Scientist: What is the starting design, and how does it sit on its target?

Colleague: It is a nanobody against a DUF4157 domain-containing protein from Bacteroidota.

Scientist: So the target is: MKVKIKEKSLIAKMAAWYMGSKNIAIVFGKTIHLHGVNKNEFMAVEQWVNHELVHVRQYQRYGFFTFLAIYAIESLRKGYYNNRFEVEARIGETTGEKITIH

And the starting nanobody is: QVQLVESGGGLVQPGGSLRLSCVASGFTYSDDNLRYMGWFRQAPGKEREGLSLISAENGGYTSYSDSVKGRFTISRDNAKNTVYLQMNSLKPEDTAVYYCVAFRSFFLAWSIYWGQGTQVTVSS

Predicted starting complex, target first:
């Protein structure tokens, strides 16, 4: 599976502004968007990488727009923490396979 | 707003020990979004290096970089919202600014929050 990392991403900057954070990683499709954190800092945290890779697999499984829609519905029904896609991602933090990122 | 305040840095001889502390504040009652706390360091002329993480919710999961495994121990005190890094068998190569970090996740995103850092110098 090919995953891109984009440093200094405008998408991540906007998310950081919305969340009130200076440093963020956010997944859109196959791209992990970074703001305020560089690739090496992100890659140094296996749990962070593995969490975001689960989201990449979810986008691939359901399709980009479909995943965003079902994710939003799940978040409204269960909240962020109990959202089943976030539960899956949290499990993947310590049980995920190592993946080479290009 | 999350604030991280480190303490416990200083000068120590090779083979010595130091214990770093990090107090986190700015969380709500129950911060379900707080995933991990941990430690990075940055030696002169080098990039920041991740050292250790501890899970925020359970406190039972820990991880260590190969460079510090067996010598450094991360722990937390949930009541004090404090994370510790016990550093043993220190080497000159451990000389760096040590940063406390917190990771919060939020709707397909993760944020890292940095403390200001505390200097550790290992020298004869």
């Amino acid at each position: 599976m090919k995953v891109k990392i984009k440093e200094k991403s405008l998408i991540a900057k906007m998310a950081a502004w919305y969340m009130g954070s200076k440093n963020i990683a956010i997944v859109f499709g196959k791209t992990i968007h970074l703001h305020g954190v560089n690739k090496n800092e992100f890659m140094a945290v296996e749990q962070w990488v593995n969490h975001e890779l689960v989201h990449v697999r979810q986008y691939q499984r359901y399709g980009f727009f479909t995943f965003l829609a079902i994710y939003a519905i799940e978040s409204l029904r269960k909240g962020y923490y109990n959202n089943r896609f976030e539960v899956e991602a949290r499990i993947g933090e310590t049980t995920g396979e190592k993946i080479t990122i290009h | 707003q999350v604030q991280l305040v480190e303490s416990g840095g200083g000068l120590v001889q090779p083979g010595g020990s130091l214990r770093l502390s990090c107090v986190a504040s700015g969380f709500t009652y129950s911060d379900d979004n707080l995933r991990y706390m941990g430690w990075f360091r940055q030696a002169p002329g080098k990039e920041r290096e991740g050292l250790s993480l501890i899970s925020a919710e359970n406190g039972g999961y820990t991880s260590y970089s190969d460079s510090v495994k067996g010598r450094f121990t991360i722990s937390r005190d949930n009541a004090k919202n404090t994370v510790y890094l016990q550093m043993n068998s220190l080497k000159p190569e451990d000389t760096a600014v040590y940063y406390c970090v917190a990771f919060r996740s939020f709707f397909l995103a993760w944020s890292i929050y940095w403390g200001q850092g505390t200097q550790v110098t290992v020298s004869s």

Colleague: Yes, numbered sequentially along each chain, not by an antibody scheme. Every structure and binding outcome here is computed, not measured. The binder's CDR3 pairs its backbone with target strand residues N23, A25 and V27, and sets side chains against the neighbouring helices. CDR1 and CDR2 reach target Q47, Y81 and E93, while the framework meets target N40, E41, A44 and V45.

Scientist: What does E57F/F103M do? Binder E57 hydrogen-bonds to target Y81, and F103 rests on target V45 and W48.

Colleague: It scores level with the start, which remains the current lead. M103 keeps both contacts, while F57 loses Y81, so that hydrogen bond seems dispensable.

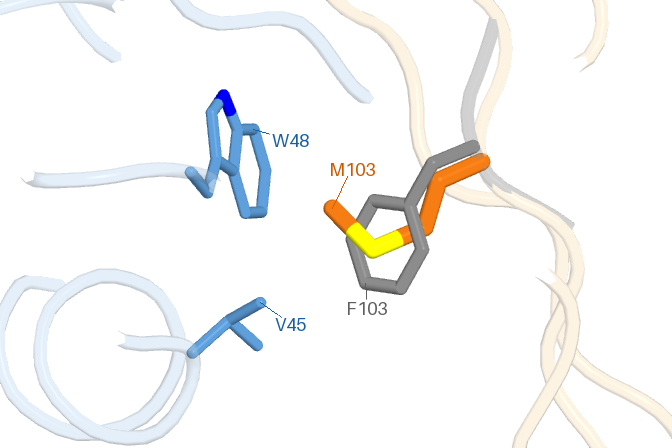
F103M beside target V45 and W48, with the old side chain gray, the new one orange and target residues blue. Each close-up shows one of several predicted models, with close polar atoms joined by dashes; the description keeps to bonds found in a majority of the models.

Scientist: And A109I/W110M? A109 touches target M19, I24 and I26. W110 lies against target Q47, W48, H51 and E93, hydrogen-bonding to H51.

Colleague: The pair is predicted to be tolerated, but is not kept. I109 adds target A15. M110 retains W48, H51 and its backbone bond to target A25, which may suffice, although several hydrogen bonds disappear.

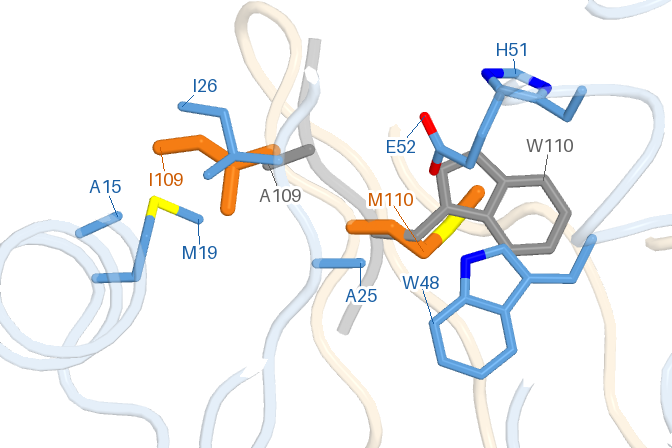
A109I/W110M with target A15, M19, A25, I26, W48 and H51.

Scientist: In F107M/S111N, the phenylalanine touches target Y71, S75 and Y80, and the serine hydrogen-bonds to target S21 and N23.

Colleague: By the model, binding is about as likely, so the start stays. N111 preserves both bonds. M107 trades the ring's packing for a backbone bond to Y71, perhaps compensating.

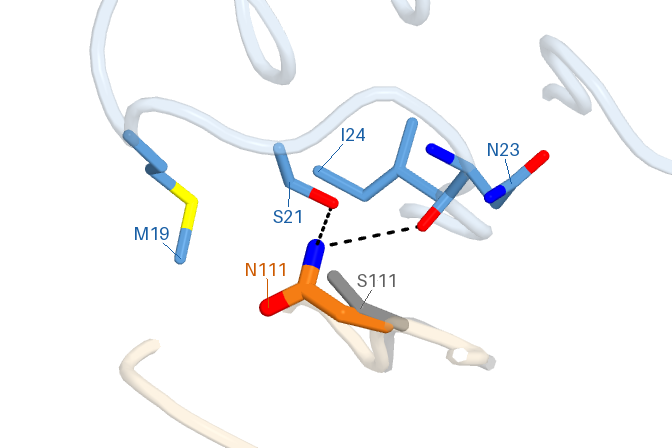
S111N with target M19, S21, N23 and I24.

Scientist: What about D32E/N33Y? D32 touches target Y81, and N33 grazes target Y80.

Colleague: This mutant scores alongside the current lead and is set aside. Y33 settles against Y80 while E32 only brushes both tyrosines, possibly an even exchange.

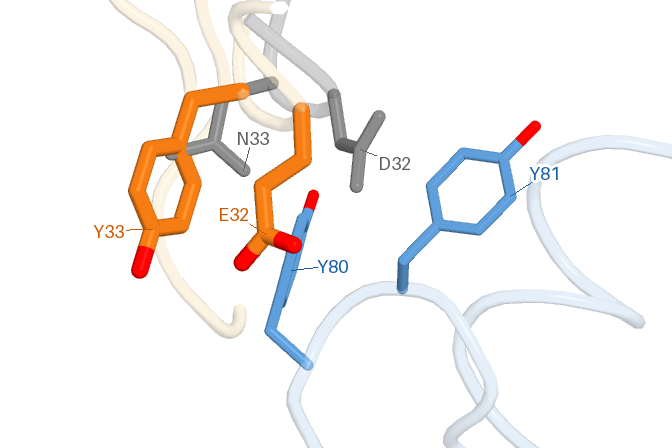
D32E/N33Y with target Y80 and Y81.

Scientist: F106G/A109S changes two residues touching target M19, with A109 also on target I24 and I26.

Colleague: It scores above the start and becomes the current lead. Both M19 contacts go, but S109 keeps the isoleucines, and backbone hydrogen bonds form from binder G106 to target Y80 and binder W110 to target E52. The loop may seat better, though neither substitution can take sole credit.

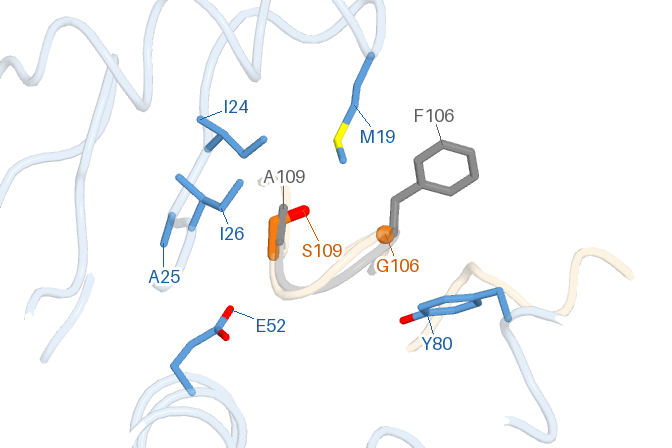
F106G/A109S with target M19, I24, I26, E52 and Y80.

Scientist: How does W110R fare, replacing the ring against target Q47, W48, H51 and E93?

Colleague: It is predicted to be damaging and is dropped. R110 still touches W48 and H51, and forms a salt bridge with E93 as binder R35 loses its own. This site probably prefers a large uncharged side chain, even with an acidic partner available.

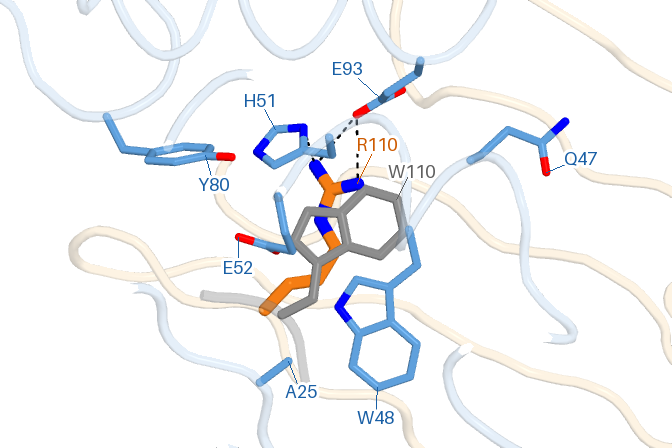
W110R with target Q47, W48, H51 and E93.

Scientist: And S105T/L108F? S105 hydrogen-bonds to target Y80, and L108 nestles among target H55, F67 and Y71.

Colleague: The mutant is less likely to bind, by the model. T105 keeps its bond, but F108 leaves H55 and F67 for target I26 and L68. The ring may fit poorly, or the branched threonine may constrain the loop.

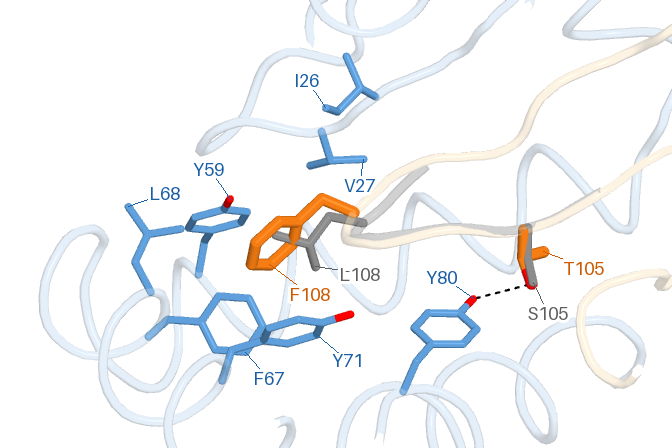
S105T/L108F with target I26, F67, L68, Y71 and Y80.

Scientist: R35K alters an arginine that pairs with target E93 and lies against the like-charged target R90.

Colleague: It ties with the current lead, which stays. K35 remains beside R90 without the salt bridge, suggesting that bridge contributes little.

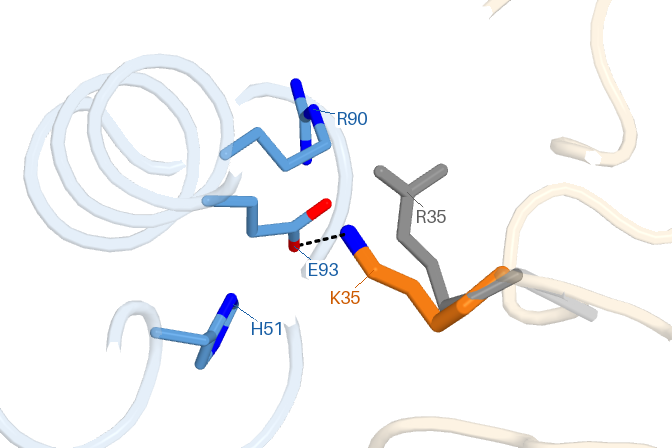
R35K with target H51, R90 and E93.

Scientist: What of S105G, at the serine bonded to target Y80?

Colleague: That substitution is predicted to be advantageous and is carried forward. G105 hardly meets Y80, but binder F107 gains target L68 and A72, and binder L108 gains target Y59. Glycine's backbone freedom probably lets these neighbours settle against the helices.

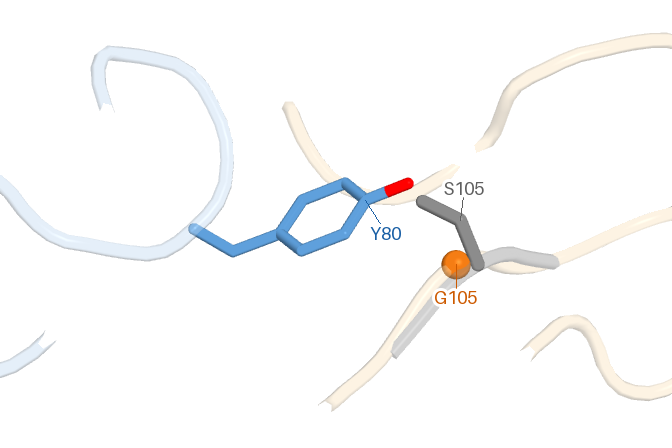
S105G beside target Y80.

Scientist: Take Y61T/S109D. Y61 hydrogen-bonds to target Q47 and touches target T94, while S109 sits on target I24 and I26.

Colleague: It scores below the current lead. T61 makes no lasting contact, and D109 puts a charge against the two isoleucines. Either the lost ring or the cost of stripping water from aspartate could be responsible.

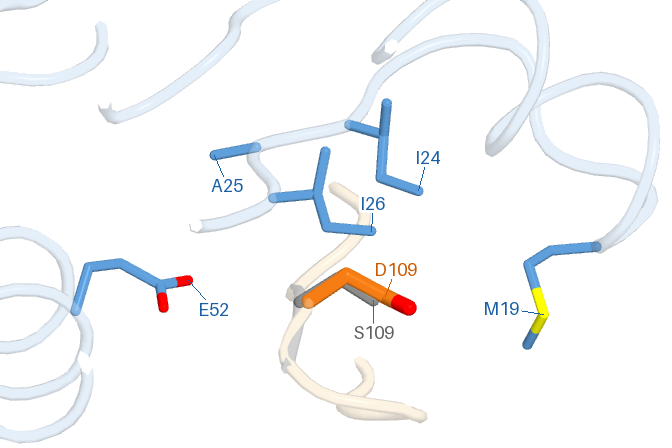
S109D with target M19, I24, I26 and E52.

Scientist: And D32F/Y36K? D32 rests on target Y81. Y36 touches target Q47 and hydrogen-bonds to target E93.

Colleague: By the model, this mutant is far less likely to bind. F32 loses Y81, and K36 exchanges the tyrosine's contacts for a salt bridge with E93. That apparently cannot offset the losses, but the two effects are not separable.

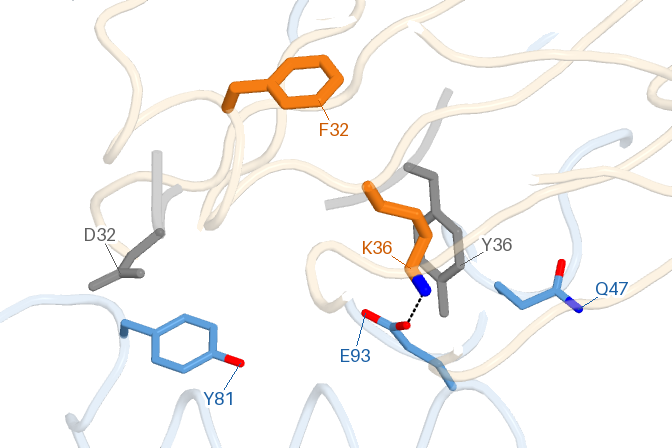
D32F/Y36K with target Q47, Y81 and E93.

Scientist: L53T/W110F changes two residues touching target Q47, with W110 also on target W48, H51 and E93.

Colleague: It is predicted to be tolerated, without replacing the current lead. T53 meets target V45, and F110 lies against target W48, H51 and E52. A smaller ring seems adequate, even as binder Y61 and S63 lose their bonds to Q47.

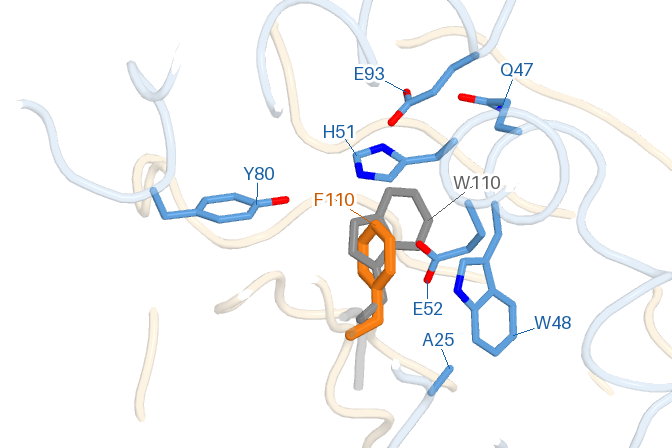
W110F with target Q47, W48, H51, E52 and E93.

Scientist: What about N33F/Y36R? N33 now touches target Y80, and Y36 holds target Q47 and E93.

Colleague: It scores about the same and is not kept. F33 loses contact, while R36 forms a salt bridge with E93, and binder R35 shifts from target R90 to Y81. So a positive charge can be accommodated at 36, perhaps helped by that rearrangement.

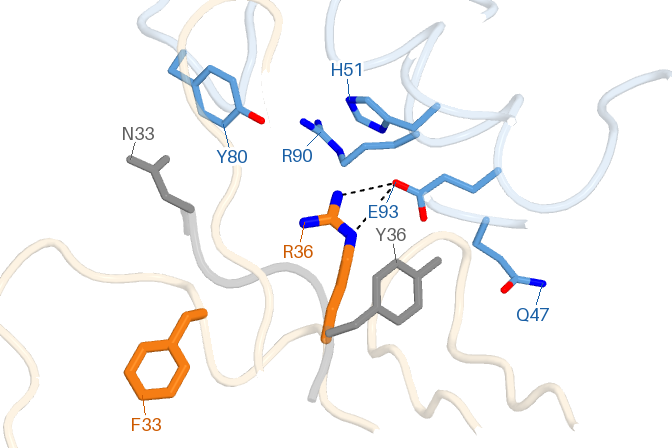
N33F/Y36R with target Q47, Y80, R90 and E93.

Scientist: And L108R/S111V? L108 touches target H55, Y59, F67 and Y71, and S111 hydrogen-bonds to target S21.

Colleague: The pair is predicted to be severely damaging. R108 hydrogen-bonds to Y59 but loses H55, F67 and the backbone pairing with target V27. V111 touches S21 without bonding. Charge in a largely nonpolar pocket is a likely cause, though valine may contribute.

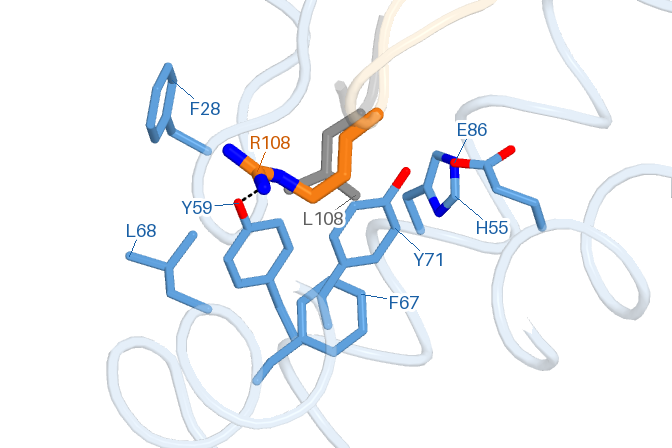
L108R with target H55, Y59, F67 and Y71.

Scientist: In G106S/F107G, the original glycine skims target Y71, Y80 and E86, and the phenylalanine covers target L68, Y71 and A72.

Colleague: This one scores below the current lead. S106 makes only glancing contacts, and G107 has just a backbone bond to Y71. Removing the side chain from that helix plausibly costs packing.

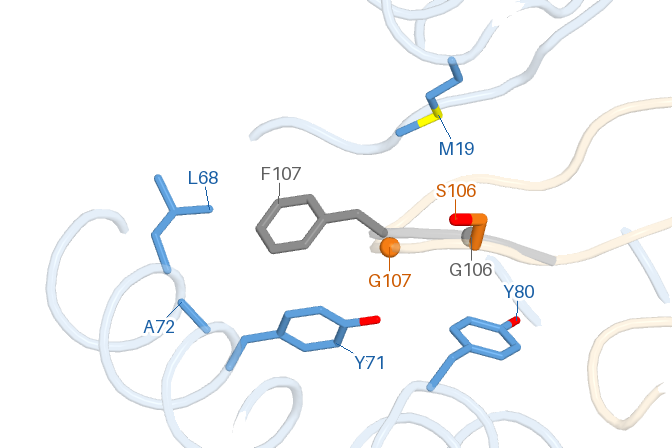
G106S/F107G with target M19, L68, Y71, A72 and Y80.

Scientist: How about D32K/G105S? D32 touches target Y81, and G105 grazes target Y80.

Colleague: Binding is less likely, by the model. K32 keeps Y81 and S105 regains its bond to Y80, but binder F107 and L108 lose the packing they gained with glycine. Undoing S105G probably explains the decline.

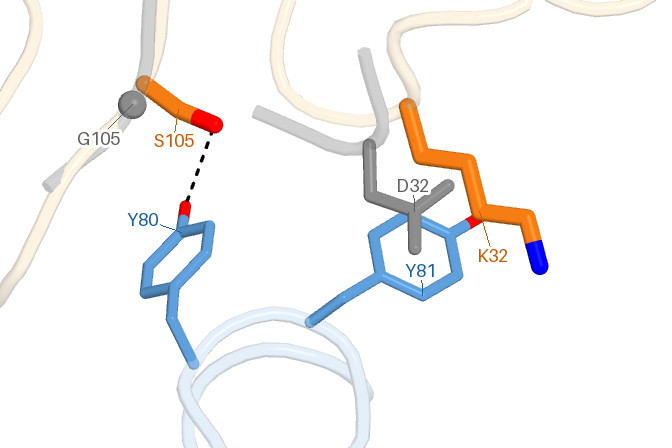
D32K/G105S with target Y80 and Y81.

Scientist: And D32K/G59P? Again D32 touches target Y81, while binder G59 has no stable contact.

Colleague: This mutant scores above the current lead and replaces it. K32 still touches Y81, P59 stays off the target, and binder F107 loses target A72. The contacts do not explain the gain. Proline might stiffen CDR2, but neither substitution appears alone.

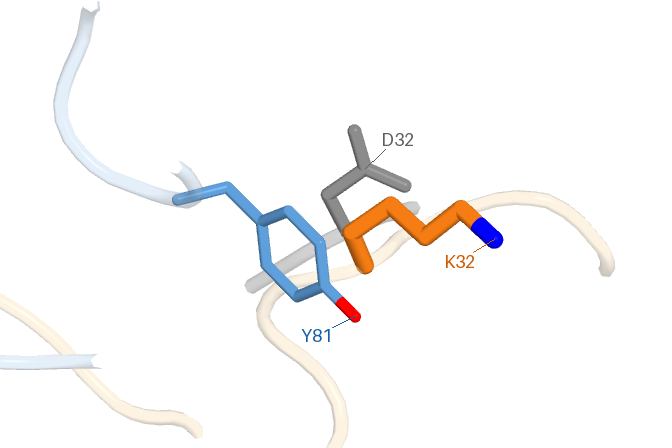
D32K beside target Y81.

Scientist: What does S109I/Y113D do? S109 lies on target I24 and I26, and Y113 brushes target S21.

Colleague: It is predicted to be damaging. I109 adds target M19 and D113 makes no contact, while CDR3 loses hydrogen bonds to target S21, V27 and E52. Bulk may shift the loop, but isoleucine is tolerated in A109I/W110M, so context or D113 may matter.

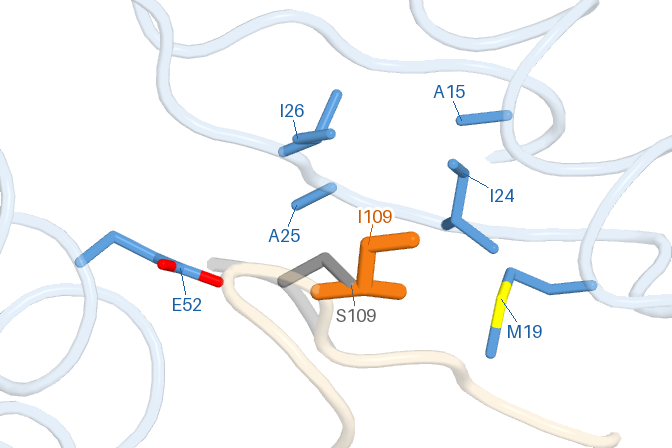
S109I with target M19, I24, I26 and E52.

Scientist: And F107G/S109M? F107 rests on target L68 and Y71, and S109 on target I24 and I26.

Colleague: It scores far below the current lead. M109 adds target A15 and M19, but G107 scarcely reaches the target, and binder W110 loses its backbone bond to target E52. The missing ring probably hurts, and methionine may add strain.

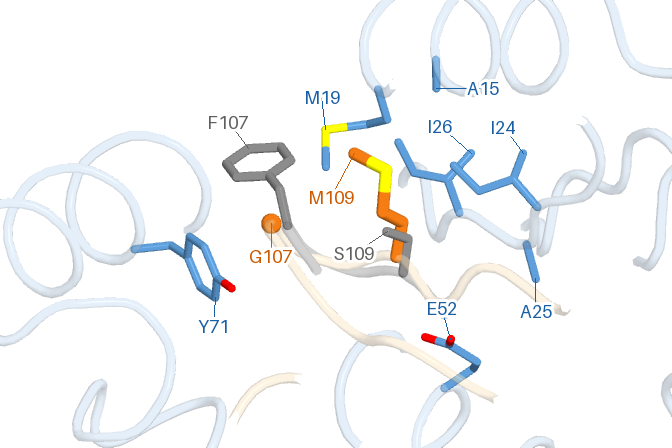
F107G/S109M with target A15, M19, I24, I26, E52 and Y71.

Scientist: Which design ranks highest overall?

Colleague: The one carrying D32K/G59P/S105G/F106G/A109S, which scores far above the start and has a confidently predicted interface.

Its sequence is: QVQLVESGGGLVQPGGSLRLSCVASGFTYSDKNLRYMGWFRQAPGKEREGLSLISAENPGYTSYSDSVKGRFTISRDNAKNTVYLQMNSLKPEDTAVYYCVAFRGGFLSWSIYWGQGTQVTVSS

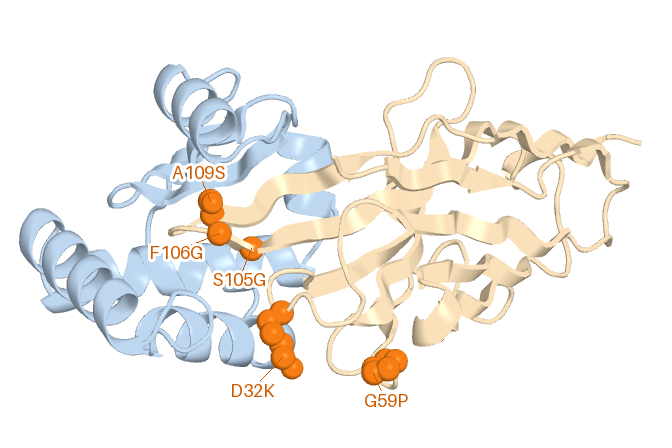
The final complex, with the target pale blue, the binder pale orange and side chains that differ from the start as orange spheres.

Scientist: So what does this target want from a binder?

Colleague: The predictions favor a CDR3 that pairs with the target's strand and lays nonpolar side chains on its helices. On the binder, that means leucine at 108, a large uncharged residue at 110, and a substantial side chain such as phenylalanine at 107. They favor glycine at 105 and, as pairs, G106 with S109 and K32 with P59. Binder Y36 and Y61 extend the interface to target Q47 and E93.

They disfavor arginine at 110. From paired substitutions only, they also caution against arginine or phenylalanine at 108, glycine at 107, charge or bulk replacing S109, and D32F with Y36K. An added salt bridge or contact does not by itself make binding more likely in the model, and how the whole loop seats appears to matter more.